Designing a minibinder for an Apple domain-containing protein

The target is an Apple domain-containing protein from Bursaphelenchus, possibly a single domain of it: MFVMCAPSTSTVEEVPSSEESTNYTSENASKTNTLQRSRISTSALDFSTLLRLPRYLQTAMIFCLLITTTVSRSAVTAKCYFFGPGTTISGSDYRREYGITRKECAESCKHDVCCMGFEFVEGQCTLKSKSLNGTITPLPNAFFGLCLDFDDEDRDRFWDHELGGKLLSSKPDISKESCIEFCGYQEDAIIYSWKTHDELDPEGQGHCECLSVLHSIRLSFGSTSGFLV

The starting minibinder is: MLKEELKEAKRLLESGDFSDYEPLDEEVTIKKVASLFRKNGNMPFRDDDKGILFDGDKLYLFDDRDKVVVYRRKRR

This is the structural model for those sequences.
């Protein structure tokens, strides 16, 4: 769990004092927020504003833009698993965007370090934080996504989360890597879920489960889970 | 079975080669696709513009505009 993201989740519940217009008409507030976000982005990149600053600050801002562009061009893009149609996952909402495509919703999540998943329903995108703790439920015309961490070198794992579902087999007292391998040989398994016996020894021995049906994702310290497909 | 279906779906979406399948003139709603998704154990997919779900010798190609095209595997 990222310390920076936990306060951000709380901040979503404490949406700023100008929310009365946002709370009043979320559709209008969404369009206004989208327009304002665009202006802010355009304003931040406004060439005439950059020219008004001292040269020292201009150089620093250009350097920051180059760093951002270089980081964006790195091969490190979060990957998302898509689910649907007809289902969603509850919990941990922190941002909504309207009038965008499902692909744009996923891209928003991939480029936000605090995002672990999203719900997409008929142009409404709801981003979900790294504290995600929810159950898959039916929702007409809905999709949801689960996205891997941008900073995770192993890009196949949900750290400190337990994927829950239909149990096919289990094995006690094995390592995380052995669990992944064990479940990989199970013909119908699409999920592995592993939990250390000792949270102070997260790379030690633990309990392994191999699953075929996804029902939930839960915050579970000392757990590692992933998809085998 | 589930893993092989994911590999085949990816191949179909990336290549566009449906030559092993014949289109059916069958009206199918997105509601049918939703039931298949649940039946298939909420199997993930990675292509966000379109999706493919299998049910026996049929596949259901869908997009985010609720269009569904049905194919059947050709017999050999």
């Amino acid at each position: 769990m990222f310390v920076m993201c936990a306060p951000s989740t709380s901040t979503v519940e404490e949406v700023p004092s100008s929310e009365e217009s946002t709370n009043y008409t979320s559709e209008n507030a969404s369009k206004t927020n989208t327009l304002q976000r665009s202006r802010i982005s355009t304003s931040a990149l406004d060439f005439s504003t950059l020219l008004r600053l001292p040269r020292y600050l201009q150089t620093a801002m250009i350097f920051c833009l180059l760093i951002t562009t270089t980081v964006s061009r790195s091969a490190v893009t979060a990957k998302c698993y898509f689910f649907g149609p007809g289902t969603t996952i509850s919990g941990s909402d922190y941002r909504r965007e309207y009038g965008i495509t499902r692909k744009e919703c996923a891209e928003s999540c991939k480029h936000d370090v605090c995002c672990m998943g999203f719900e997409f329903v008929e142009g409404q995108c709801t981003l979900k934080s790294k504290s995600l703790n929810g159950t898959i439920t039916p929702l007409p015309n809905a999709f949801f996504g689960l996205c891997l961490d941008f900073d995770d070198e192993d890009r196949d794992r949900f750290w400190d989360h337990e994927l829950g579902g239909k149990l096919l087999s289990s094995k006690p007292d094995i390592s995380k890597e052995s669990c992944i391998e064990f479940c990989g040989y199970q013909e119908d398994a699409i999920i592995y879920s592993w939990k250390t016996h000792d949270e102070l020894d997260p790379e030690g021995q633990g309990h392994c489960e191999c699953l075929s049906v996804l029902h939930s994702i839960r915050l579970s310290f000392g757990s590692t889970s992933g998809f085998l497909v | 079975m589930l893993k092989e279906e994911l590999k085949e779906a990816k191949r179909l979406l990336e290549s566009g080669d449906f030559s092993d399948y014949e289109p059916l003139d069958e009206e199918v709603t997105i509601k049918k696709v939703a039931s298949l998704f649940r039946k298939n154990g909420n199997m993930p997919f990675r292509d966000d513009d379109k999706g493919i779900l299998f049910d026996g010798d049929k596949l259901y190609l869908f997009d985010d505009r609720d269009k569904v095209v049905v194919y059947r595997r050709k017999r050999r």

Every structure here is a computer model, and every effect on binding is predicted from those models, not measured.

Step 1. Q: Binder Asn42 touches target Ile136 and hydrogen-bonds to Leu214's backbone. Binder Phe45 pairs backbones with target Phe82 and rests against Phe82, Phe83 and Phe143. Give me a call on asparagine 42 to proline with phenylalanine 45 to threonine: keep, cut, or indifferent?
A: Cut; predicted binding worsens. Pro42 adds target Phe83 but loses the hydrogen bond, while Thr45 keeps only the backbone pairing. Either loss could be responsible.

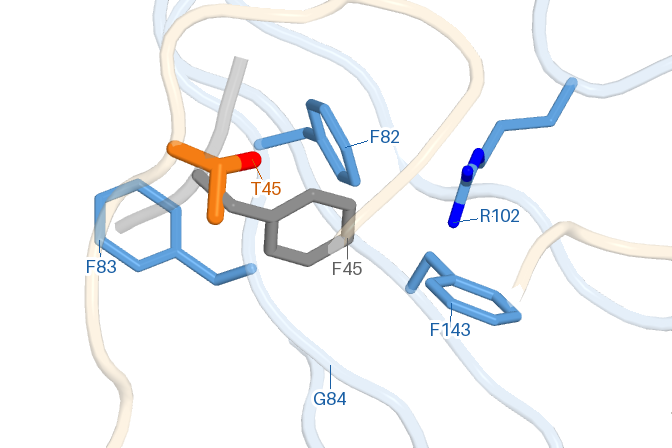
Phenylalanine 45 to threonine near target Phe82, Phe83 and Phe143, with the old side chain gray, the new one orange and target residues blue. These views use one predicted model apiece and draw its polar contacts as dashes; the discussion ignores those that don't recur across predictions.

Step 2. Q: Binder Phe62, on a strand, lies against target Pro85 and Phe143. What's the likely effect of phenylalanine 62 to threonine?
A: Likely a large loss in binding. The model cannot place this variant reliably. In the starting design, the ring may supply nonpolar contact that small threonine cannot match.

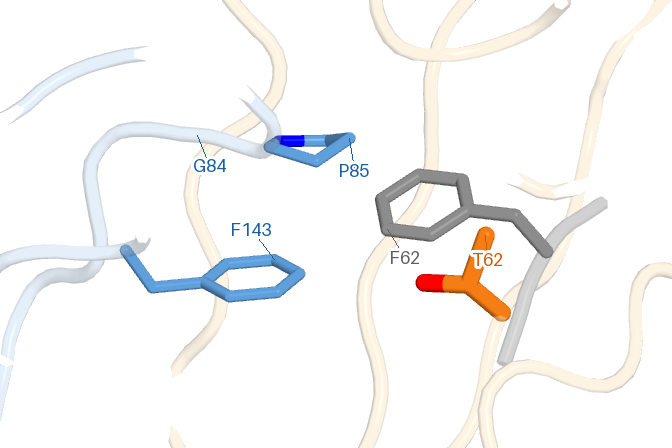
Phenylalanine 62 to threonine, with target Gly84, Pro85 and Phe143.

Step 3. Q: Binder Leu2, in the first helix, touches target Ile190; binder strand residues Gly51 and Val69 make no lasting contact. Does combining leucine 2 to lysine, glycine 51 to isoleucine and valine 69 to lysine enhance affinity over the running best?
A: No, predicted affinity is diminished. Ile51 reaches target Phe82, but neither lysine engages and the binder shifts. Its first helix loses contact with target Gly184, Ile190 and Val229, which may outweigh the contacts gained elsewhere.

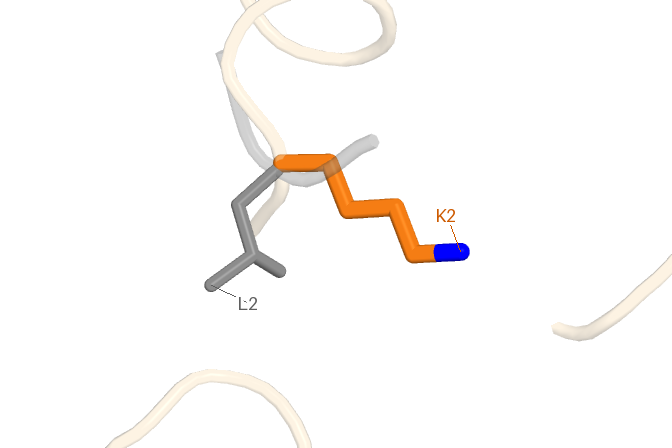
Leucine 2 to lysine, with the old binder laid onto the new pose and no target residue close enough to draw.

Step 4. Q: Binder loop residue Asp48 touches target Phe82 and Lys103, and its backbone hydrogen-bonds to Arg102. Binder Asp64 also meets that arginine, while Gly51 is uninvolved. In which direction do aspartate 48 to proline, glycine 51 to isoleucine and aspartate 64 to glutamate push binding?
A: Downward, by prediction. Pro48 preserves the old contacts, Ile51 meets target Phe143, and Glu64 only grazes Arg102 and Lys103. Binder Asp66 even gains a salt bridge to target Arg102, so the contacts do not readily explain the decline.

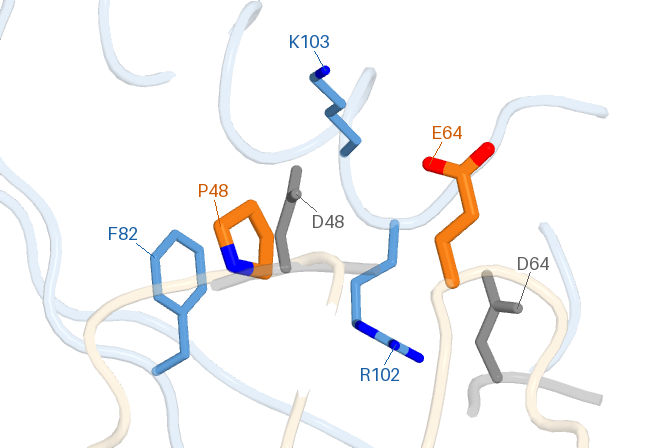
Aspartate 48 to proline and aspartate 64 to glutamate, with target Phe82, Arg102 and Lys103.

Step 5. Q: Binder Leu2 sits on target Ile190, Ala34 of the binder's second helix on Pro85, and binder Asp66 brushes Asn141. Keep, cut, or indifferent on leucine 2 to phenylalanine, alanine 34 to arginine and aspartate 66 to asparagine?
A: Cut; predicted binding worsens sharply. No dependable binding arrangement emerges. Added bulk or the shift toward positive charge could be at fault, but no swap is isolated.

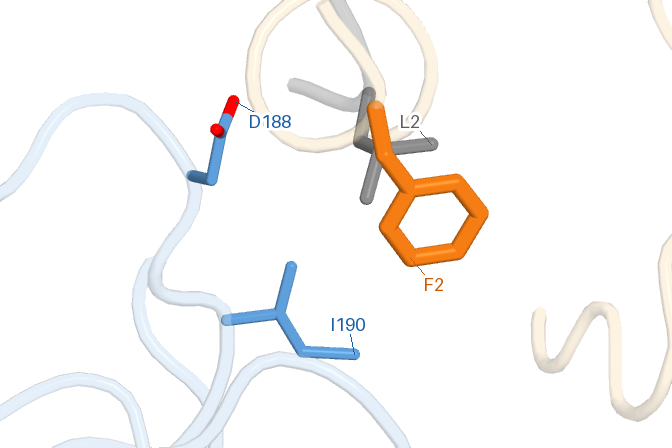
Leucine 2 to phenylalanine, with target Asp188 and Ile190.

Step 6. Q: Binder Ala34 touches target Pro85, and binder loop residue Gly41 pairs backbones with target Leu214. What's the likely effect of alanine 34 to glutamate with glycine 41 to isoleucine?
A: Likely no real change, so neither is kept. Glu34 retains target Pro85, adds Gly86 and Pro140, and hydrogen-bonds to Asn141's backbone. Ile41 loses its pairing and just skims target Val213. Gain and loss may cancel.

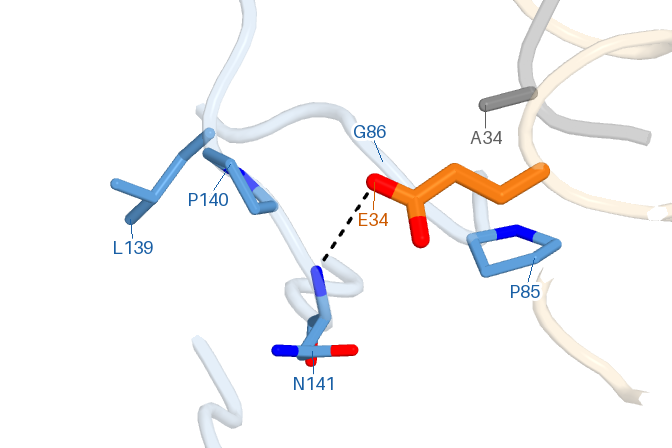
Alanine 34 to glutamate, with target Pro85, Gly86, Pro140 and Asn141.

Step 7. Q: Binder Lys3, in the first helix, hydrogen-bonds to the backbone of target Gly184. Does the lysine 3 to glycine variant show enhanced affinity over the running best?
A: No, predicted affinity is diminished, and the variant's placement is uncertain. Glycine has no side chain to donate that bond and may also loosen the helix.

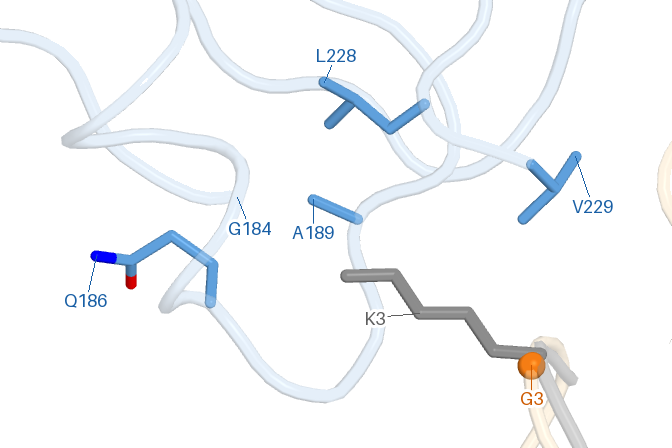
Lysine 3 to glycine, with the variant laid onto the earlier pose beside target Gly184, Gln186 and Ala189.

Step 8. Q: Binder Leu2 contacts target Ile190, and binder Phe62 covers target Pro85 and Phe143. In which direction do leucine 2 to glutamate and phenylalanine 62 to valine push binding?
A: Steeply downward, by prediction. The model settles on no trustworthy complex. A charge beside an oily isoleucine could hurt, as could shrinking position 62 in this design.

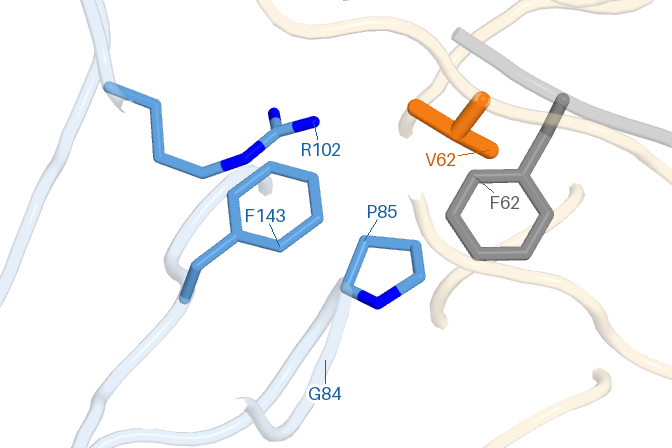
Phenylalanine 62 to valine, with target Pro85, Arg102 and Phe143.

Step 9. Q: Binder Leu2 meets target Ile190, while binder Phe45 and Phe62 together cover target Phe82, Phe83, Pro85 and Phe143. What's your call on leucine 2 to methionine, phenylalanine 45 to leucine and phenylalanine 62 to arginine?
A: Cut; predicted binding is far worse. How this variant would sit is unresolved. Removing both rings may disturb the nonpolar patch, though the swaps cannot be judged separately.

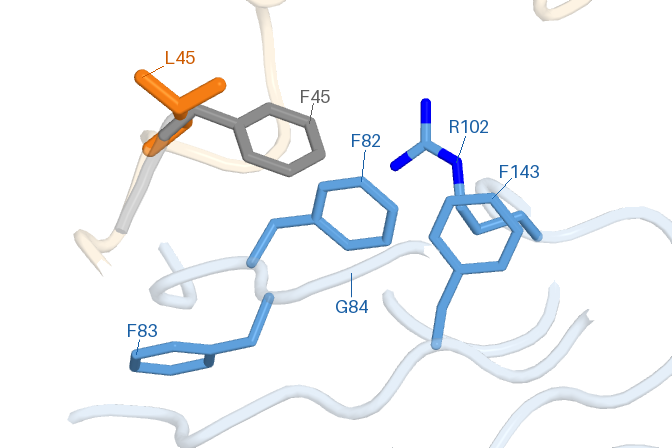
Phenylalanine 45 to leucine, with target Phe82, Phe83 and Phe143.

Step 10. Q: Binder Ala34 touches target Pro85. Binder Pro44 nestles among target Tyr81, Phe83 and Phe227, and binder Phe45 lies on Phe82, Phe83 and Phe143. What's the likely effect of alanine 34 to asparagine, proline 44 to methionine and phenylalanine 45 to leucine?
A: Likely a loss in binding. There is no credible model of the contacts. Proline stiffens loops and stacks well on aromatic rings, so its removal is one plausible cause.

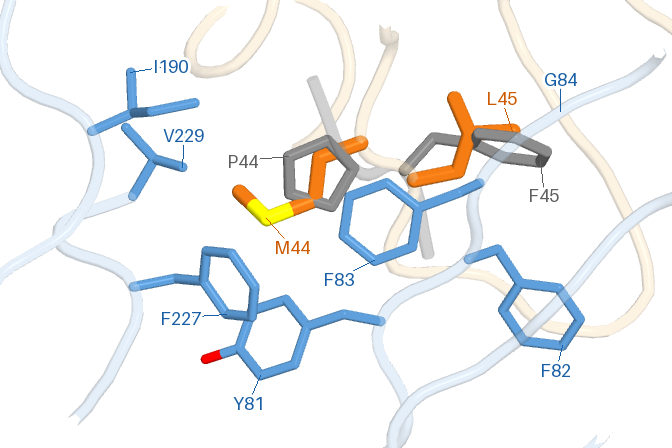
Proline 44 to methionine and phenylalanine 45 to leucine, with target Tyr81, Phe82, Phe83 and Phe227.

Step 11. Q: Binder Ser35, in the second helix, has no regular partner. Binder Phe45 contacts target Phe82, Phe83 and Phe143, and binder Asp48 contacts Phe82, Arg102 and Lys103. Does combining serine 35 to glutamate, phenylalanine 45 to glutamine and aspartate 48 to proline enhance affinity over the running best?
A: Yes, predicted affinity is enhanced, and this becomes the running best. Glu35 stays clear of the target, Gln45 keeps just the backbone pairing with Phe82, and Pro48 preserves its predecessor's contacts. Binder Arg46 gains a hydrogen bond to target Val229's backbone. Proline might steady the loop, but it also appears in step 4's decline, so no single swap earns the credit.

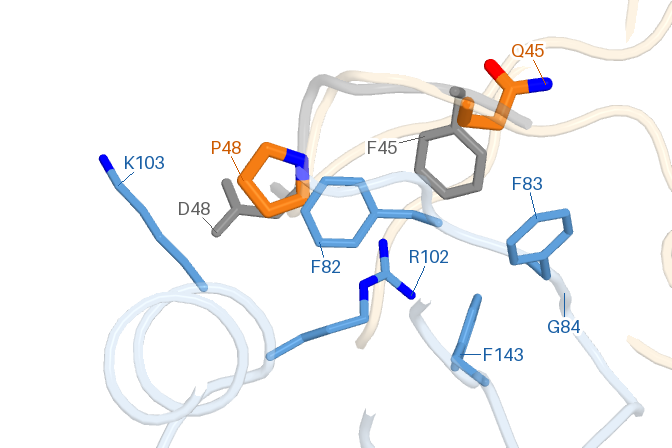
Aspartate 48 to proline and phenylalanine 45 to glutamine, with target Phe82, Arg102 and Lys103.

Step 12. Q: Binder loop residue Arg46 leans on target Tyr81, hydrogen-bonds to it and to Val229's backbone, and sits near the similarly charged Lys79. In which direction does arginine 46 to lysine push binding?
A: Nowhere; predicted binding stays about level, and arginine remains. Lys46 still lies on target Tyr81 near Lys79 but loses the hydrogen bonds, suggesting they contribute little.

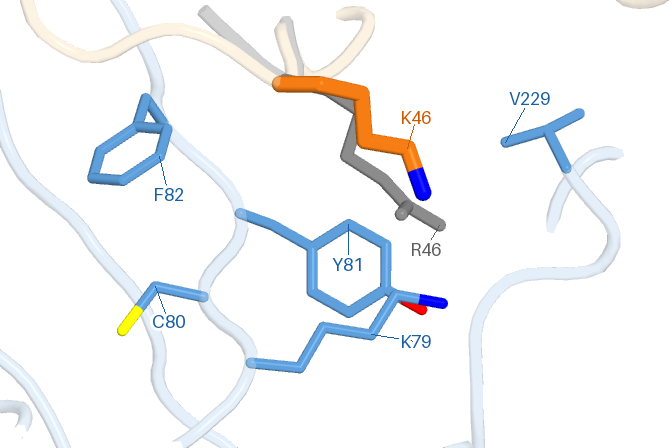
Arginine 46 to lysine, with target Lys79, Tyr81 and Val229.

Step 13. Q: Binder Lys3 now hydrogen-bonds to the backbones of target Gly184, Gln186 and Ala189, while binder Phe62 touches only Pro85. Give me a call on lysine 3 to arginine with phenylalanine 62 to threonine: keep, cut, or indifferent?
A: Keep both; predicted binding improves, giving a new running best. Arg3 retains those bonds, adds target Cys183's backbone, and presses against Gly184 and Val229, while binder Leu6 gains Ile190. Arginine's broad, donor-rich tip plausibly suits these backbone oxygens. Thr62 makes no lasting contact. That swap is very costly in step 2, but here the ring has already left target Phe143 and may matter less, or Arg3 may compensate.

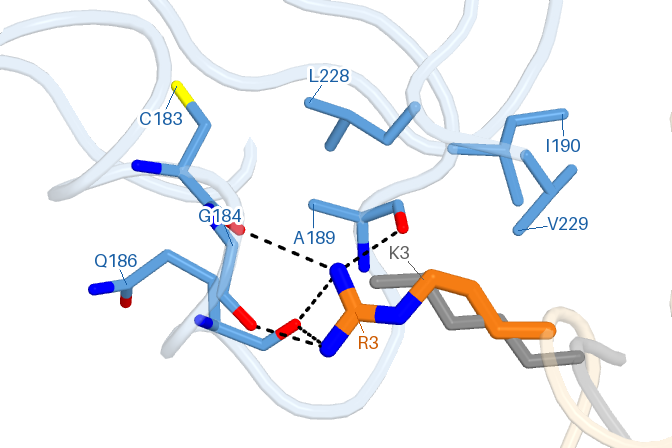
Lysine 3 to arginine, with target Cys183, Gly184, Gln186, Ala189 and Val229.

Step 14. Q: Binder Arg3 bonds to the target backbone around Gly184, binder Asn42 contacts Ile136 and Leu214, and binder Gln45 pairs with and rests on Phe82. What's the likely effect of arginine 3 to lysine, asparagine 42 to phenylalanine and glutamine 45 to phenylalanine?
A: Likely a large loss in binding. The model cannot say with confidence where the binder sits. Lysine offers fewer hydrogen-bond donors, and the side chain of Phe42 offers none, though restoring Phe45 could also contribute.

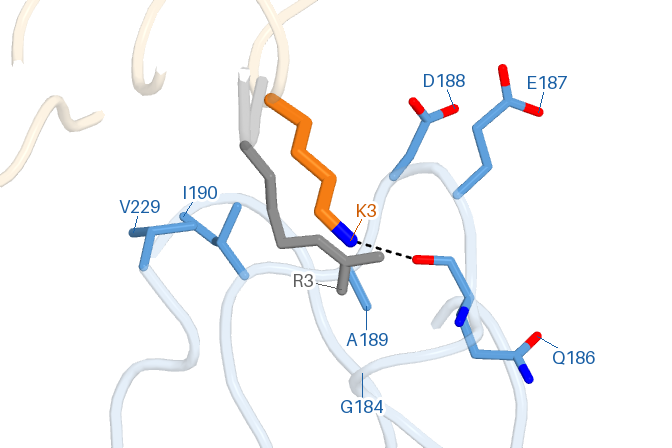
Arginine 3 to lysine, with target Gly184, Gln186, Ala189 and Val229.

Step 15. Q: Binder loop residue Met43 rests on target Ile190. Does the methionine 43 to glutamine variant show enhanced affinity over the running best?
A: Yes, predicted affinity is enhanced, and the swap is kept. Gln43 only brushes target Phe82 and Phe83. Binder Met1 loses target Glu187, Asn42 loses Ile136, and Arg46 loses a salt bridge to Asp156. The contacts leave this gain unexplained.

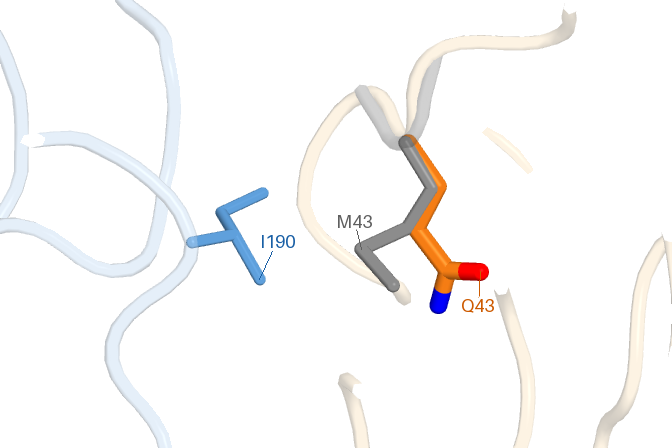
Methionine 43 to glutamine, with target Ile190.

The overall best design carries Arg3, Glu35, Gln43, Gln45, Pro48 and Thr62. It is predicted to bind far better than the start, with a confidently modelled interface: MLREELKEAKRLLESGDFSDYEPLDEEVTIKKVAELFRKNGNQPQRDPDKGILFDGDKLYLTDDRDKVVVYRRKRR

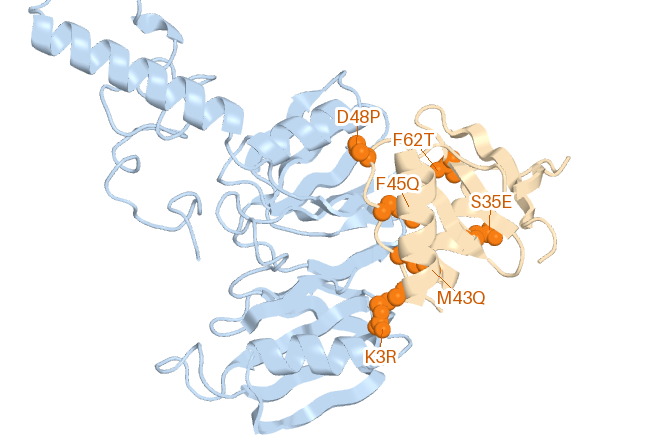
The final complex, with the target pale blue, the binder pale orange and side chains that differ from the start as orange spheres.

What does this target want from a binder? In the binder's first helix, the predictions favor a long hydrogen-bond donor at position 3, arginine in the best design, aimed at the backbones of target Gly184, Gln186 and Ala189. Leucines at 2 and 6 cover target Ile190, with Leu6 also reaching Val229. In the second helix, nonpolar Ile30, Val33 and Ala34 surround target Pro85, Phe37 lies on Phe83, Gly84 and Thr87, and Arg38 bonds to Gly86's backbone.

In the binder's loop, the predictions favor Asn42 bonding to target Leu214 and Pro44 among target Tyr81, Phe83 and Phe227. Binder positions 45, 48 and 49 use their backbones to bond to target Phe82 and Arg102, so 45 need not be aromatic. Glutamine is preferred to methionine at 43, and arginine or lysine serves at 46.

The predictions argue against glycine at binder position 3, and against shrinking Phe62 on its own while it still covers target Phe143. Every variant replacing binder Leu2, Asn42 or Pro44 also fares worse, although always alongside other swaps, so those warnings are less certain.